The binder covers an exposed β-strand edge near the C-terminus of its target, together with the N-terminal segment and a serine- and threonine-rich loop. The target is a fibronectin type-III domain-containing protein from Xylariales, possibly a single domain of it. All structures here are modeled, and every effect on binding is a prediction drawn from them rather than a measurement.

Target sequence: MKAAASTGSLYVWQATDFSFGCGSAACGIGFNVTAPAGYIAPSSSTSTSNPTTSPAPAFDVQCGVQYGVSAPWTDCTPNGAPEGGYETSSDSKVQVRWDAGNGTAPPYRVRVSHTWYDGAAGARWNATGEGSSAGAADFEVRGTRLVGEVT

Starting binder: GKKFKKKIIIIEATDDPNIVKAILILFPEDSDKPLIPEDEIPKSQSEGFILASINIDANSNITEATTSDGKTFVLLVDLDKPGKFKLYEKQ

Computed backbone of the complex, before any changes:
Amino acid sequence: MKAAASTGSLYVWQATDFSFGCGSAACGIGFNVTAPAGYIAPSSSTSTSNPTTSPAPAFDVQCGVQYGVSAPWTDCTPNGAPEGGYETSSDSKVQVRWDAGNGTAPPYRVRVSHTWYDGAAGARWNATGEGSSAGAADFEVRGTRLVGEVT
Amino acid sequence: GKKFKKKIIIIEATDDPNIVKAILILFPEDSDKPLIPEDEIPKSQSEGFILASINIDANSNITEATTSDGKTFVLLVDLDKPGKFKLYEKQ
């Protein structure tokens, strides 16, 4: 299925299996989000004869965040990885934020970020996307911002 | 040519799916301050393409961006007037 962006996005990530629920102590949201390898591939090469890029690694993660958490970002957990997850390393990390405006009523607005490092190029990249669900299990996270630091 | 110890690249989507904003912040080797502070960089100088990737050459004022439909644009950074960008489709 084609995933081309139709409005105002740098890339599109796919979110699935969204849920909202409350327990006795807190309300929370959860969903999976995926992106293919190379969904963006910035270059940090200083050489025209040997160009290099820092393609984004693929990710397939489960994100969960509780209402009212004071930390700005919550780590997502890689799906299908061995215990401990590979994407919690400093080389590639996906994080989520729930932008809850008026308590826990829909729509459920989220931001997702993907940070990866290209140590060979001395480059760190952060890609951010935004999405929302009114309760639908599947939704898109539209890439809105890419920031790179190359040293 | 002038040398830089650090580059910060910021690419942002806009309300127009065919336009992105691009900001390049350069730090000279002989200074801890950027050539132009981020809050002084003009907006809308980087309109006119759909970005899929961007290439930055540390030793030149030419920066390339490739859109998702495979077109390549050249971002020209004037090193004597940092923060000014012009976008040209590469022929």

The binder's first strand pairs with this edge: Lys7, Ile9, Ile11 and Ala13 form backbone hydrogen bonds with target Val150, Gly148, Leu146 and Thr144, respectively. Binder Lys6 and Glu12 add salt bridges to target Glu149 and Arg145. Each variant is made from, and compared with, the working design, the best binder so far. Edits carry forward only where stated.

The model suggests that Glu12→Asn, Ser53→Ile and Ile56→Leu leave affinity far lower than before. No reliable binding mode remains. Neutral asparagine cannot keep the salt bridge to target Arg145, a plausible cause, although the other edits also alter glancing contacts with the target loop around Ser43.

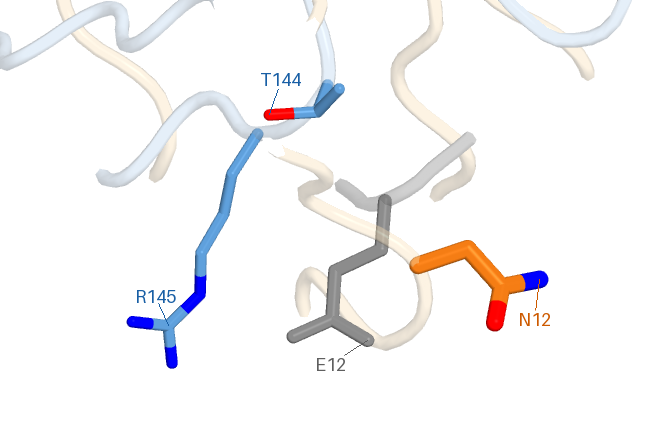
Glu12→Asn, overlaid on the earlier pose beside target Thr144 and Arg145, with the old side chain gray, the new one orange and target residues blue. Each close-up shows one of several predicted models, with close polar atoms joined by dashes; the text counts only contacts that most of the models share.

If the binder takes on Lys6→His and Ala52→Phe, its engagement with the target is expected to be severely impaired. The model cannot place it with confidence. Histidine, shorter and mostly neutral, probably forfeits the salt bridge to target Glu149, while phenylalanine may crowd target Ile40 and Ala41, which alanine only grazes.

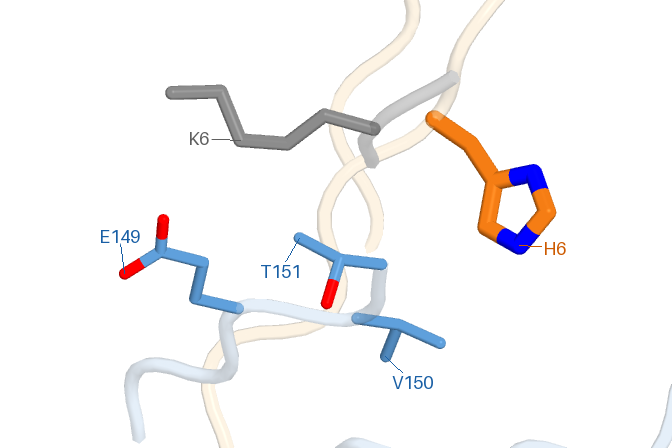
Lys6→His, overlaid on the earlier pose beside target Glu149, Val150 and Thr151.

What Asn55→Ala and Asp80→Lys do is boost predicted binding, and this variant becomes the working design. Alanine gives up a hydrogen bond from the binder's helix to target Ser43, loop position 80 has no lasting contact with either side chain, and the binder shifts. These contacts do not explain the gain.

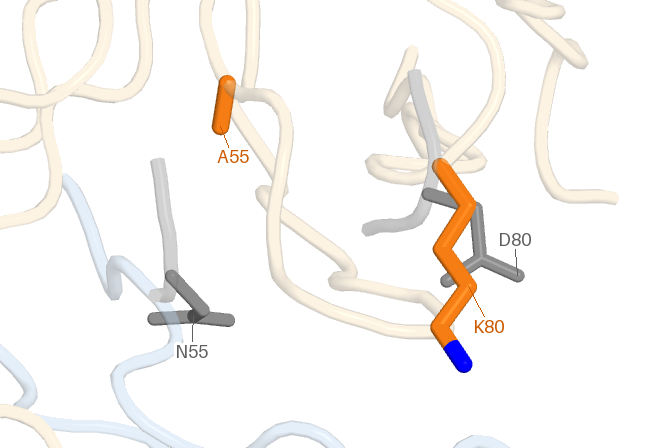
Asn55→Ala and Asp80→Lys, with the earlier binder overlaid on the variant's pose and no target residue close enough to draw.

Ile9→Met, Thr67→Ser and Ser68→Ala: a much worse predicted binder. Its placement becomes uncertain. Ile9 rests against target Trp125 from within the paired strand, where flexible methionine may serve less well. Binder Thr67 has no steady contact and Ser68 only brushes target Leu10, but neither edit can be excluded.

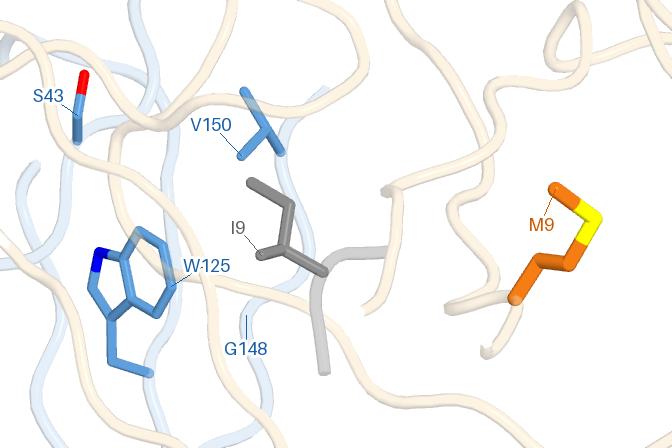
Ile9→Met, overlaid on the earlier pose near target Trp125, Gly148 and Val150.

The model suggests that Ala13→Glu and Ile62→Thr leave affinity greatly reduced. No convincing complex emerges. Ala13 nestles among target Ser9, Leu10 and Thr144, where a long, charged side chain may fit poorly. Ile62, in the binder's fourth strand, meets the target only lightly, though making it polar could affect the fold.

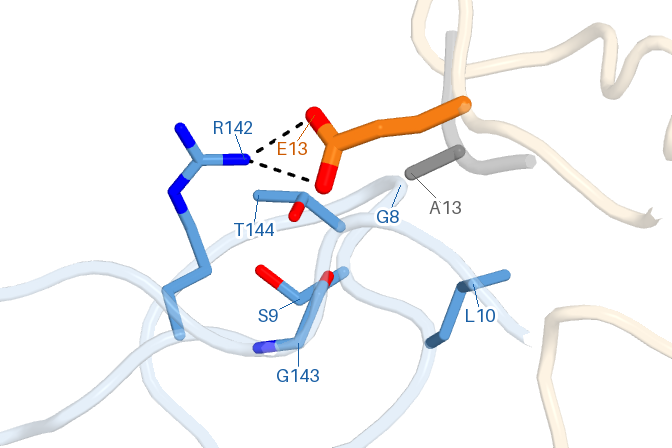
Ala13→Glu near target Ser9, Leu10 and Thr144.

If the binder takes on Ile9→Leu, Ile62→Val and Asp69→Asn, its engagement is predicted to weaken. Leucine keeps both the packing against target Trp125 and the backbone bond to target Gly148. Valine loses faint contacts with the target loop, position 69 stays uninvolved, and the binder shifts. Leucine's weaker preference for strands may matter, but the contacts offer no clear cause.

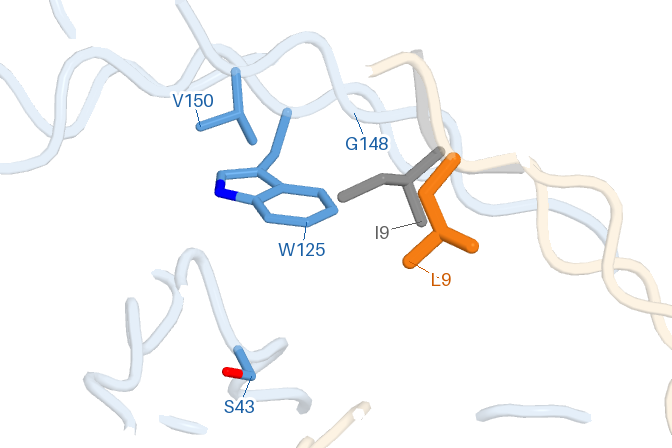
Ile9→Leu near target Ser43, Trp125 and Gly148.

What Phe4→Tyr, Ala13→Pro and Ser60→Ile do is reduce modeled binding. Proline still lies against target Ser9, Leu10 and Thr144, but it has no amide hydrogen, and the backbone bond to Thr144 disappears, probably loosening the strand pairing. As the pose moves, binder Val20 leaves target Leu10 and position 60 loses a slight contact with target Thr46. Position 4 remains uninvolved.

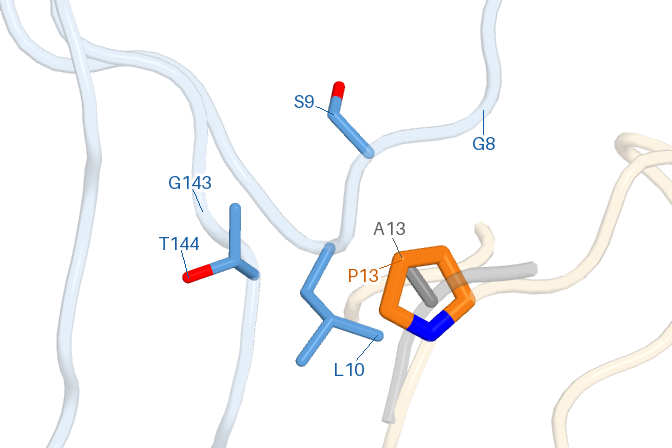
Ala13→Pro near target Gly8, Ser9, Leu10 and Thr144.

Ile10→Met, Asp15→Gly and Ser60→Asn: a far poorer binder in the model. It finds no dependable position. Methionine may disturb the strand's packing against target Val147, and glycine could loosen the binder loop that skims target Ser6 to Gly8. Neither effect can be separated from the edit at peripheral Ser60.

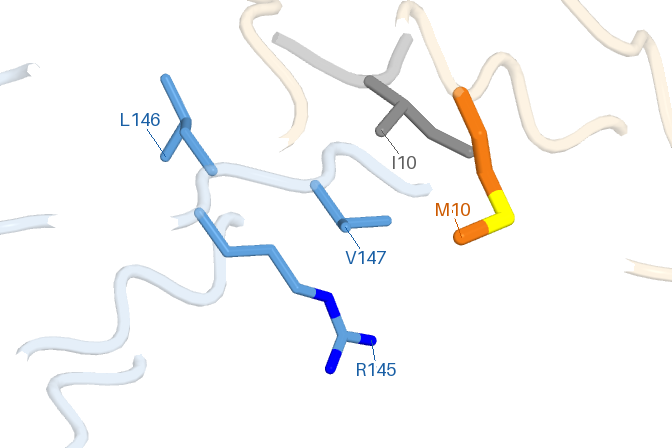
Ile10→Met beside target Arg145, Leu146 and Val147.

The model suggests that Ile8→Ser, Asp16→Gln and Asp69→Tyr leave affinity much lower. The complex is no longer well defined, which the old contacts hardly explain: Ile8 only grazes target Val147 and Gly148, Asp16 brushes target Gly8, and Asp69 has no steady partner. Serine may destabilize the pairing strand itself.

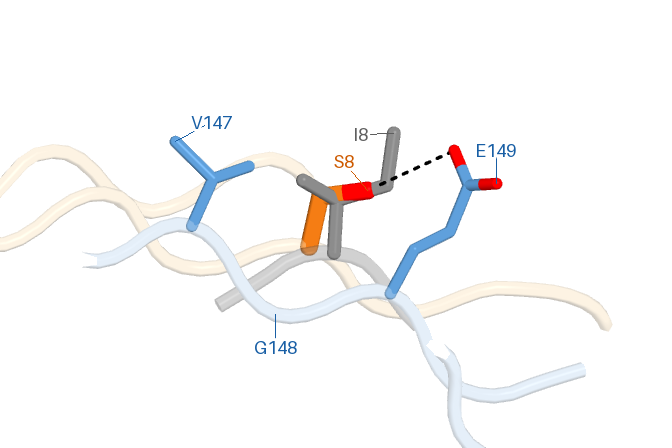
Ile8→Ser beside target Val147, Gly148 and Glu149.

With Lys5→Glu, Ala13→His and Ser68→Thr, engagement is expected to be badly impaired. The binding mode is unresolved. Histidine's ring may be too bulky beside target Ser9, Leu10 and Thr144, echoing the glutamate variant. The charge reversal near the target's C-terminus and the added methyl near target Leu10 could also contribute.

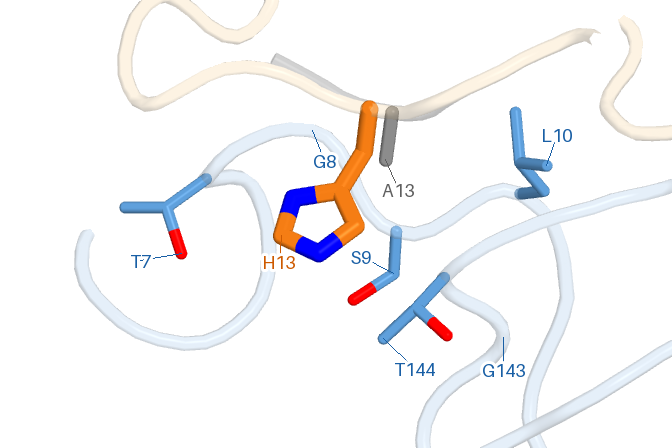
Ala13→His near target Ser9, Leu10 and Thr144.

What Ala13→Lys, Pro17→Ile and Thr66→Ser do is sharply reduce predicted binding. Again the model settles on no pose. Variants with either charge at position 13 fare badly, suggesting a problem of size or charge burial. Replacing Pro17, now only lightly touching target Ser6 and Gly8, may also relax its loop, while Thr66 has no lasting contact.

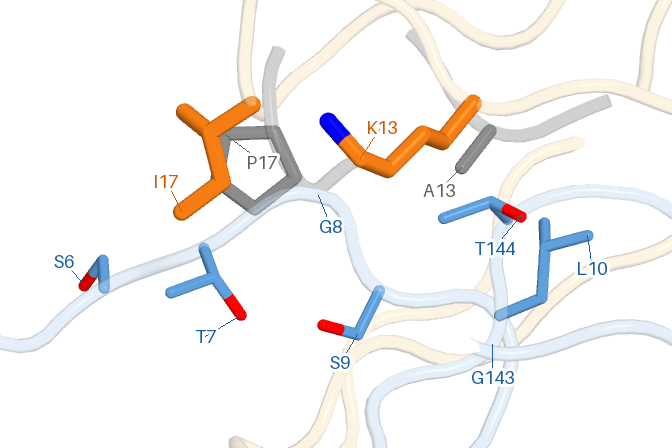
Ala13→Lys and Pro17→Ile near target Ser6 to Leu10 and Thr144.

Pro37→Phe, Gln45→Tyr and Leu76→Tyr: a far better predicted binder, which becomes the working design. These positions lie in the third strand, helix and fifth strand, and none steadily touches the target before or after. The pose shifts, however. Binder Lys7 gains packing against target Val150, binder Lys43 hydrogen-bonds to the backbone of target Ser9, and binder Ile50 meets target Pro42, while binder Val20 leaves target Leu10. The aromatic residues may act through the binder's own structure, and none can be credited alone.

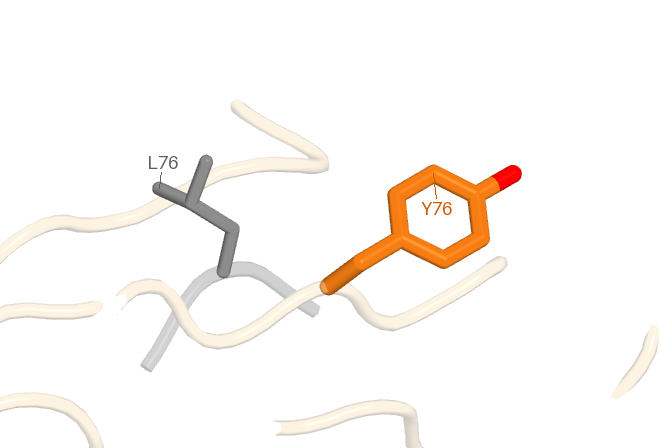
Leu76→Tyr, with the earlier binder overlaid on the variant's pose and no target residue close enough to draw.

The model suggests that Lys6→Asp, Ile8→Met and Ile10→Val leave affinity about where it was. Valine preserves the packing against target Val147, and methionine stays at the fringe of the interface. Aspartate replaces the salt bridge to target Glu149 with a close like charge, so that bridge appears dispensable here. Its loss alone may therefore not explain the earlier Lys6→His variant.

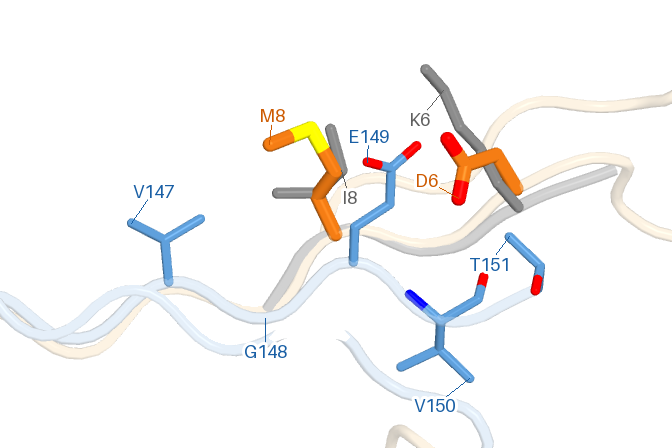
Lys6→Asp and Ile8→Met beside target Val147 to Thr151.

If the binder takes on Lys6→Arg, Ile11→Val and Ala13→Val, its engagement is predicted to be roughly preserved. Arginine retains the bridge to target Glu149, and Val11 keeps its contact with target Leu10 and backbone bond to target Leu146. Val13 holds the bond to target Thr144 and adds packing against target Gly8 to Leu10, without evident net benefit.

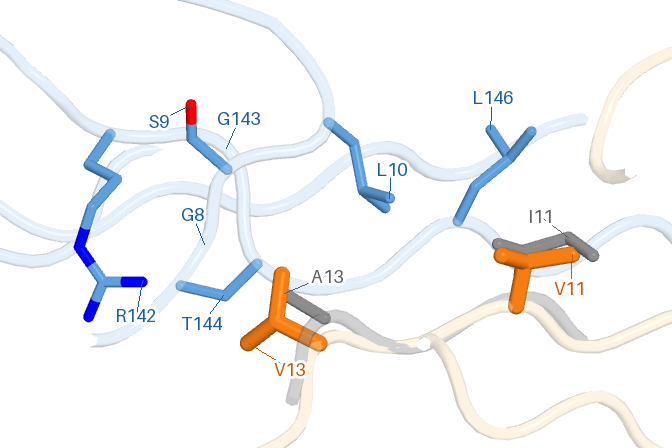
Ala13→Val and Ile11→Val near target Leu10, Thr144 and Leu146.

What Lys5→Arg, Ala13→Asn and Ala65→Asn do is leave computed binding essentially unchanged. Asn13 keeps the backbone bond to target Thr144 and adds a hydrogen bond to the backbone of target Gly8, so a compact polar group appears to fit. Position 5 still grazes target Thr151, and position 65 loses a faint contact with target Pro51.

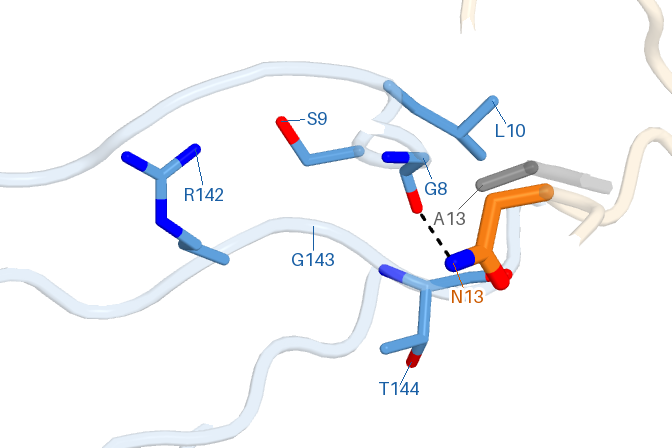
Ala13→Asn near target Gly8, Leu10 and Thr144.

Glu12→Gln and Leu51→Val: a much weaker binder by prediction. No trustworthy pose remains. Glutamine keeps glutamate's shape without its charge, which points again to the salt bridge with target Arg145. Valine could also contribute, since it suits a helix less well than Leu51, which skims target Ser43 and Pro51 to Thr53.

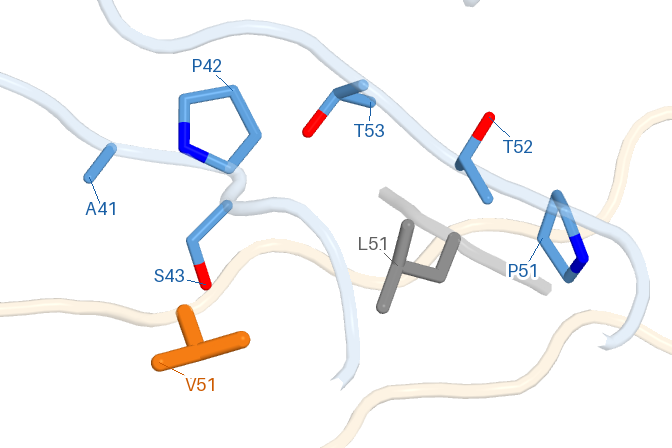
Leu51→Val, overlaid on the earlier pose near target Ser43, Pro51, Thr52 and Thr53.

The best design overall carries Pro37→Phe, Gln45→Tyr, Asn55→Ala, Leu76→Tyr and Asp80→Lys. It is predicted to bind far better than the starting binder, and its interface is modeled with confidence.

Final binder: GKKFKKKIIIIEATDDPNIVKAILILFPEDSDKPLIFEDEIPKSYSEGFILASIAIDANSNITEATTSDGKTFVLYVDLKKPGKFKLYEKQ

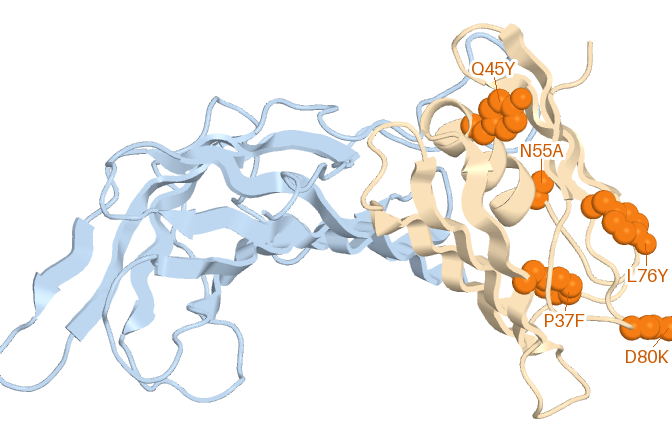
The final complex, with the target pale blue, the binder pale orange and side chains that differ from the start as orange spheres.

For this target, the predictions favor a binder strand whose backbone pairs with the edge from target Thr144 to Val150. Binder positions 8 to 11 do best with hydrophobic residues: isoleucine at 9, isoleucine or valine at 10 and 11 against target Val147 and Leu10, and isoleucine or methionine at 8. Glutamate is favored at 12, opposite target Arg145, whereas position 6 accepts either charge in the improved design. Position 13 suits a compact residue that can hydrogen-bond through its backbone, namely alanine or, in the improved design at least, valine or asparagine.

Beyond the strand, binder Thr14 and Lys43 bond to the backbone of target Gly8 and Ser9, and the helix lays hydrophobic Ile50 and Ile54 against target Trp125. Aromatic residues outside the interface appear, as a group, to support this arrangement. Although each was tested only alongside other edits, the changes the predictions disfavor are neutralizing Glu12, placing proline or a long or bulky residue at 13, putting serine at 8, and exchanging the β-branched residues at 9 or 10 for more flexible ones.